# Reading a nanobody interface with a calcium-binding protein

The target is a calcium-binding protein from Gammaproteobacteria: MLTQFQIKKLTKIFNCYDFDNSGFLEKYDFTRRSERRYEIAGWDPNSAQAKELESLNMQHWEAFSHYADSNSDGKITLKEWLAVFDSQISGKPVAFDSFPLHLQHFFEAILKSLDADGSGDYSYFEYAQLLKNFGTYDDATVKSLFDKMDINGDGEFSLDEMKHAFAEFYMSDDLNAPGNLVFGPLE

The starting binder is a nanobody: QVQLQESGGGLVQAGGSLRLSCAASAAVSNAYYMGWYRQAPGKERAAAAAAVGGTPLYAADSVKGRFTISRDNAKNTVYLQMNSLKPEDTAVYYCAARWDRRTRKYYWGQGTQVTVSS

In silico complex, binder last:
Amino acid sequence: MLTQFQIKKLTKIFNCYDFDNSGFLEKYDFTRRSERRYEIAGWDPNSAQAKELESLNMQHWEAFSHYADSNSDGKITLKEWLAVFDSQISGKPVAFDSFPLHLQHFFEAILKSLDADGSGDYSYFEYAQLLKNFGTYDDATVKSLFDKMDINGDGEFSLDEMKHAFAEFYMSDDLNAPGNLVFGPLE
Amino acid sequence: QVQLQESGGGLVQAGGSLRLSCAASAAVSNAYYMGWYRQAPGKERAAAAAAVGGTPLYAADSVKGRFTISRDNAKNTVYLQMNSLKPEDTAVYYCAARWDRRTRKYYWGQGTQVTVSS
């Protein structure tokens, strides 16, 4: 059973996907997110990287709509969105491996798109690029969020730290979990 | 259906400037996304500069402060102003644009060669 705090966080993601504020998600909402990602990265849309991200995002849409779109009308309501996460992640450990595989693969593609030099480390600049998918924030806000998540104080996140932050956002009921802020402030 | 045609390329010495033009067969004021991509010999094509709704979205680190994307709605043309050119800017430059947010349709020009001599 999802808590009210988990519902609040998952609703934020639904609203970020719901580009036209229609109250439901369609295939277009998912493809637009991957398109936005590689446009921010400066990738050629016909490149292997862009095609791989699109393919993984399509797998994510197909897997998610299989469980959520019970009447097969190509539309997913907020209630259906929350019900899928309740069924797939509720009660599991707060860990990246608790995600269904289609989400793990999509998130790994997102993280790969952010790692401009292939180092496996994510700087303030790379984090700022992630946030462009979720809203418009000034530099002070982005810096504050980055600093709150950089618990070790070393100025970079590892791949494992980013994966854990994603897991905290989707799964944690701890109001103080640093990953609650990974996709921007909660409002 | 939409056609894009670049012009303004050529040979220029390092430190020089060029302005690339991209003439469109559809109203650029209605374009959601406009970008300039480049492909150097042996390299993958990648964005040099791009804008969404007239607001800059992207500039490659190697061109920040030197390249500016803009548009002229009356002339139906997108521009790339390139200043302080370097030999590593030598590439074929392509104009790309999207008009429909709901479909994945990028329109591409044929490319224009920019050669920067040392």

Residues are numbered sequentially along each chain, without an antibody numbering scheme. The site centers on a target helix bearing E35, Y38, E39 and I40 and the following loop, which includes G42, D44 and P45. The binder meets it with all three of its variable loops (CDR1 to CDR3) and part of its framework. All structures and binding outcomes here are computed predictions, and none has been measured.

## CDR3 and the central helix

How does a variant with Y58N in the binder's CDR2 and R104M in CDR3 compare with the start?

Result: It is inferior by the score. Originally, binder Y58 rests on target I40, A41 and G42, while binder R104 forms a salt bridge with E54 and hydrogen bonds to Y38 and the P45 backbone. The edits remove an aromatic ring and a charge, but the variant has no reliable pose, and neither can be singled out.

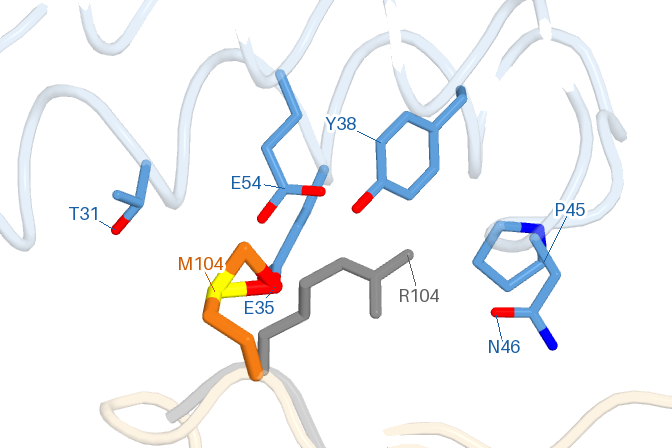
R104M near target E35, Y38, P45 and E54, with the old side chain gray, the new one orange and target residues blue, as in every close-up. Each close-up shows one of several predicted models, with close polar atoms joined by dashes; a bond that most other predictions lack is treated as absent in the text.

What does R104W do alone?

Result: This variant is also inferior to the start, and its placement is uncertain. Tryptophan cannot replace the salt bridge to target E54, and its rigid ring may fit poorly where arginine lies against E35 and P45.

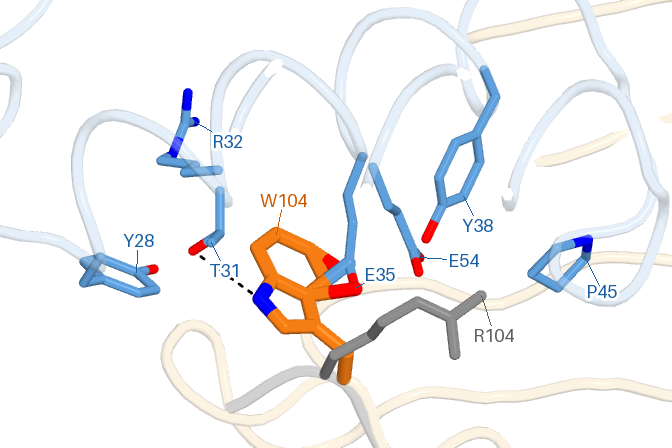
R104W with target E35, Y38, P45 and E54.

How does Y106R, also in CDR3, fare?

Result: By the score, it is far inferior. Binder Y106 hydrogen-bonds to target E39 and packs against E39 and P45. Arginine could in principle pair with the glutamate, yet no dependable pose emerges, suggesting that charge cannot stand in for the tyrosine's shape.

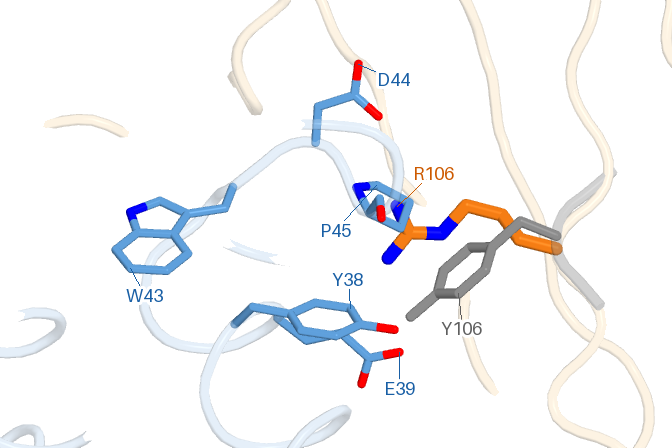
Y106R overlaid on the earlier design's pose, near target Y38, E39 and P45.

What about Y106W together with L57I in CDR2?

Result: The pair is inferior to the start. Binder L57 lies against target E39 and I40, and isoleucine shifts its branch point. Tryptophan keeps position 106 aromatic but lacks the hydroxyl. With the pose unresolved, either edit could be responsible.

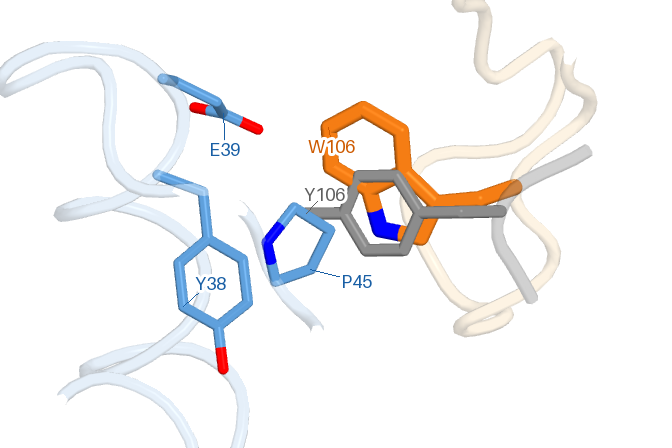
Y106W with target Y38, E39 and P45.

What happens with R104S?

Result: The variant is superior by the score and becomes the best design so far. Serine gives up the arginine's network with target Y38, P45 and E54 for a hydrogen bond to E35. Contacts alone do not explain the gain, though a small polar residue may sit more easily here than a long or bulky one.

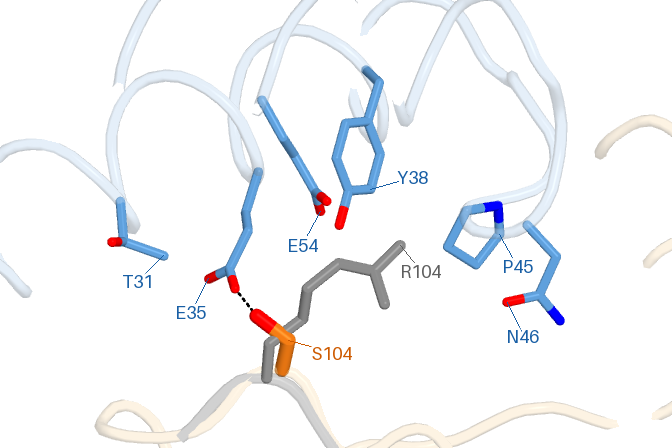
R104S with target E35, Y38, P45 and E54.

## The three loops around E39

With S104 carried forward, how do Y33F in CDR1 and V52R and Y58P in CDR2 fare together?

Result: They make a far inferior variant, with no trustworthy pose. Binder Y33, which packs on target E39, loses its hydroxyl, and position 52, previously without steady contact, gains a charge. Proline removes the ring lying along target I40 to G42 and constrains the backbone. These effects cannot be separated.

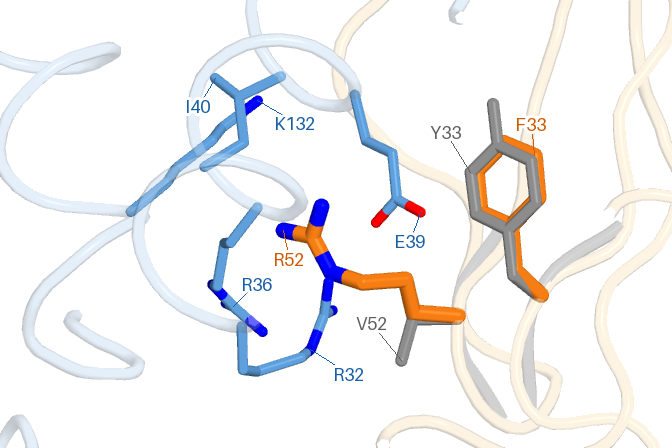
V52R and Y33F overlaid on the earlier design's pose, near target R32, R36, E39 and I40.

What is the effect of Y106F alone?

Result: It is far inferior to the best design so far. Binder Y106 now packs against target Y38 and P45 and still hydrogen-bonds to E39. Removing just its hydroxyl leaves no reliable pose, so that bond probably helps anchor the interface.

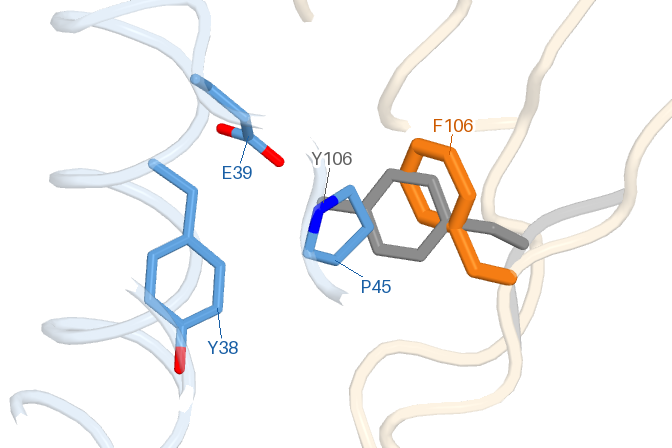
Y106F with target Y38, E39 and P45.

How does CDR3 respond to R102K, S104G and Y106K?

Result: The score marks this variant as far inferior, and its pose is unresolved. Binder R102 had a salt bridge to target D20 and a hydrogen bond to Y28, which lysine may not reproduce. The other edits remove both hydroxyls that bond to target E35 and E39. Losing Y106 could suffice, but is not isolated here.

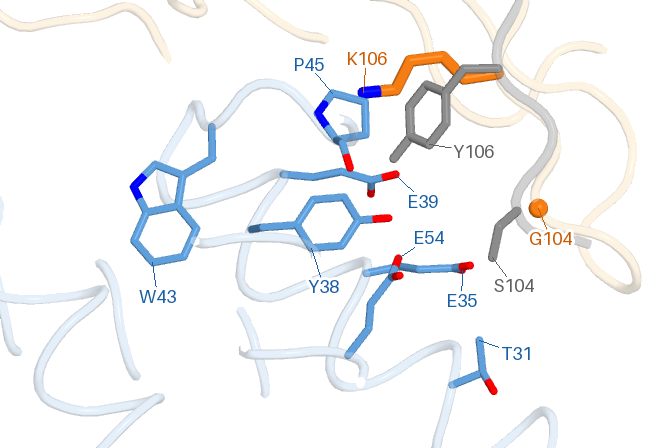
Y106K and S104G overlaid on the earlier design's pose, near target E35, Y38, E39 and P45.

What follows from combining Y33G with Y58N?

Result: This combination is far inferior. Binder rings that cover target E39 and the I40 to G42 stretch give way to smaller residues, and no convincing pose remains. Lost packing is a plausible cause, though each edit's share is unknown.

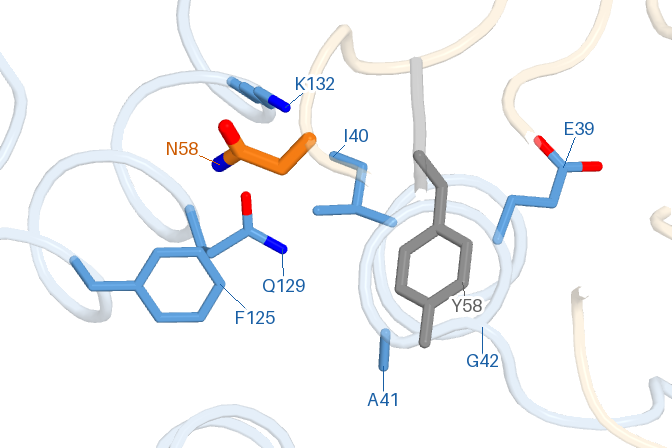
Y58N overlaid on the earlier design's pose, near target I40, A41 and G42.

## The patch around F19, Y28 and R32

How do V52F in CDR2 and R101L in CDR3 compare with the best design so far?

Result: Together they are superior by the score, and both are carried forward. Binder L101 keeps the arginine's contact with target F19 and adds packing against R32. Binder F52 grazes R32 and R36, whereas valine had no steady partner. Added nonpolar surface and less positive charge near these arginines may help, but neither edit is tested alone.

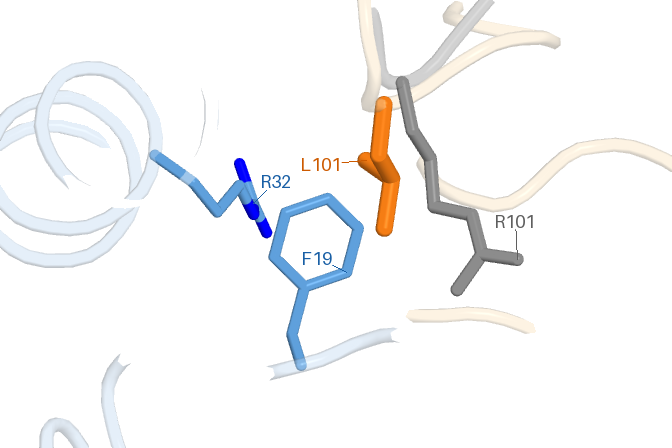
R101L with target F19 and R32.

What do L101Q, R102L and T103N do in CDR3?

Result: The variant is inferior. Binder Q101 leaves target F19 and R32 for Y28, where it packs and makes a backbone hydrogen bond. Binder L102 still touches Y28 but loses the D20 salt bridge, and N103 loses threonine's faint contact with E35. New packing elsewhere, including binder Y32 on target R32, apparently does not compensate.

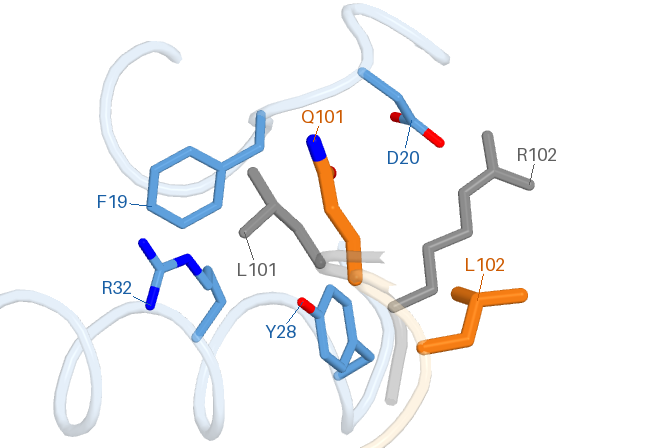
L101Q and R102L with target F19, D20, Y28 and R32.

## CDR2 and the surface from I40 to T136

How does a variant with N30S in CDR1, L57I in CDR2 and T103S in CDR3 fare?

Result: By the score, it is inferior. Binder I57 keeps target I40, loses E39 and gains a backbone hydrogen bond to K132, while binder F52 settles against R36 and I40. Neither new serine has a steady partner. The contacts offer no clear explanation for the decline.

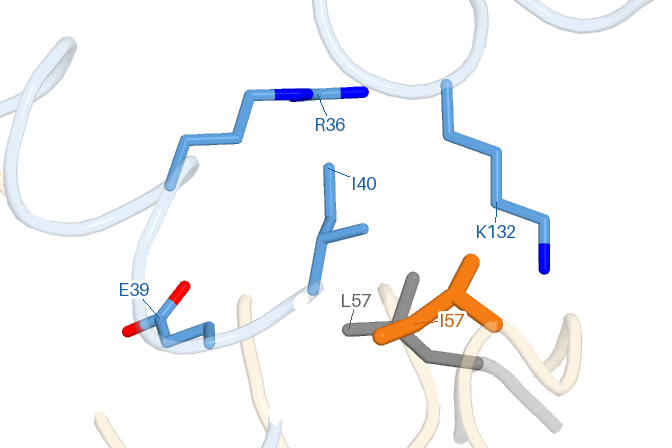
L57I with target R36, E39, I40 and K132.

What if L57I comes with M34V in CDR1 and Y58L in CDR2?

Result: This variant is superior and becomes the best design so far, keeping all three edits. Binder I57 again meets target I40 and K132, and F52 packs on R36 and I40. Binder L58 only brushes E39, I40, G42 and Q129, replacing tyrosine's packing on A41 and G42. Position 34 has no steady contact before or after. Since the same I57 contacts appear in an inferior variant, the accompanying edits probably matter.

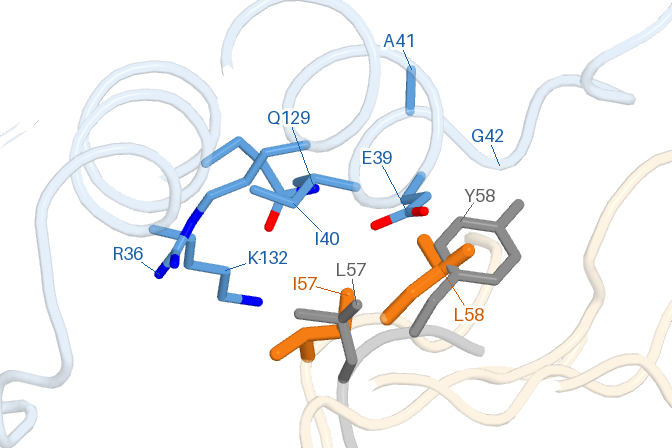
L57I and Y58L with target E39, I40, G42, Q129 and K132.

What does T55Q in CDR2 change?

Result: It is about level by the score and is not kept. Threonine has no steady target contact, and the longer glutamine just reaches target T136, probably too lightly to matter.

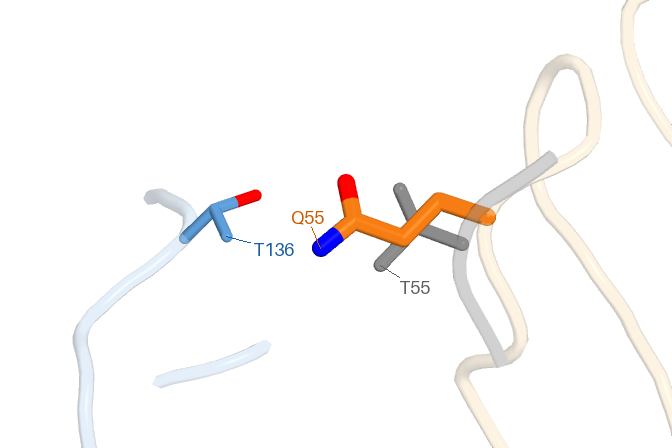
T55Q with target T136.

## CDR3 beside D20

How do L101Y and R102D fare?

Result: The pair is inferior to the best design so far. Binder Y101 retains target F19 but loses R32. Binder D102 gives up the D20 salt bridge and only skims Y28. A negative charge near D20 is plausibly unfavorable, although the two edits are not separated.

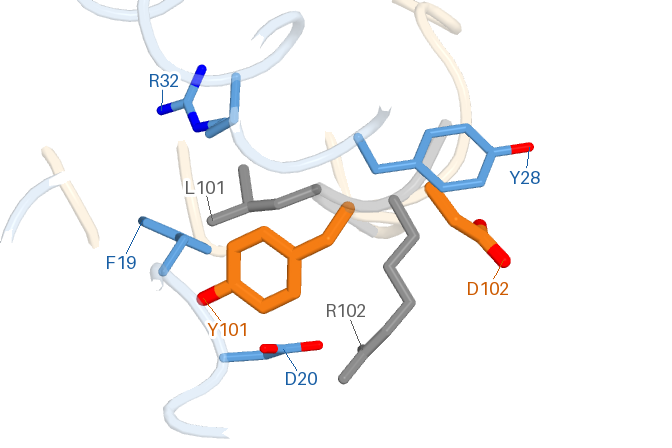
L101Y and R102D with target F19, D20, Y28 and R32.

## What this target wants

The best design overall carries M34V, V52F, L57I, Y58L, R101L and R104S. It is far superior to the start by the score, and its interface is predicted with confidence.

Its sequence is: QVQLQESGGGLVQAGGSLRLSCAASAAVSNAYYVGWYRQAPGKERAAAAAAFGGTPILAADSVKGRFTISRDNAKNTVYLQMNSLKPEDTAVYYCAARWDLRTSKYYWGQGTQVTVSS

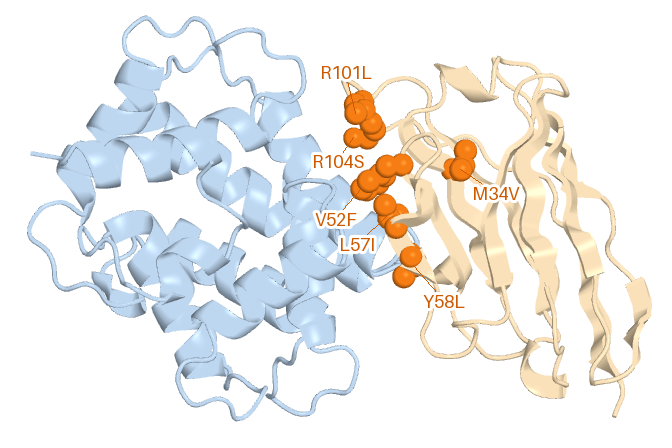
The final complex, with the target pale blue, the binder pale orange and side chains that differ from the start as orange spheres.

The predictions most clearly favor tyrosine at binder position 106, bonding to target E39 and packing on P45, and a small polar serine at 104, bonding to E35. From combined edits, they also favor arginine at 102 opposite target D20, leucine at 101 against F19 and R32, and nonpolar F52 and I57 around I40, accompanied by V34 and L58.

Binder Y33 packs on target E39. Other modelled contacts come from positions never edited: binder R98 pairs with E35 and E39, R45 pairs with D44, Y37 and W108 cover P45, and A47 bonds backbone to backbone with G42.

The predictions argue against replacing Y106, even with phenylalanine, and against tryptophan at 104. More tentatively, they disfavor losing the positive charge at 102 or stripping the rings from 33 and 58 together. Extra contacts alone are a poor guide to predicted binding at this site.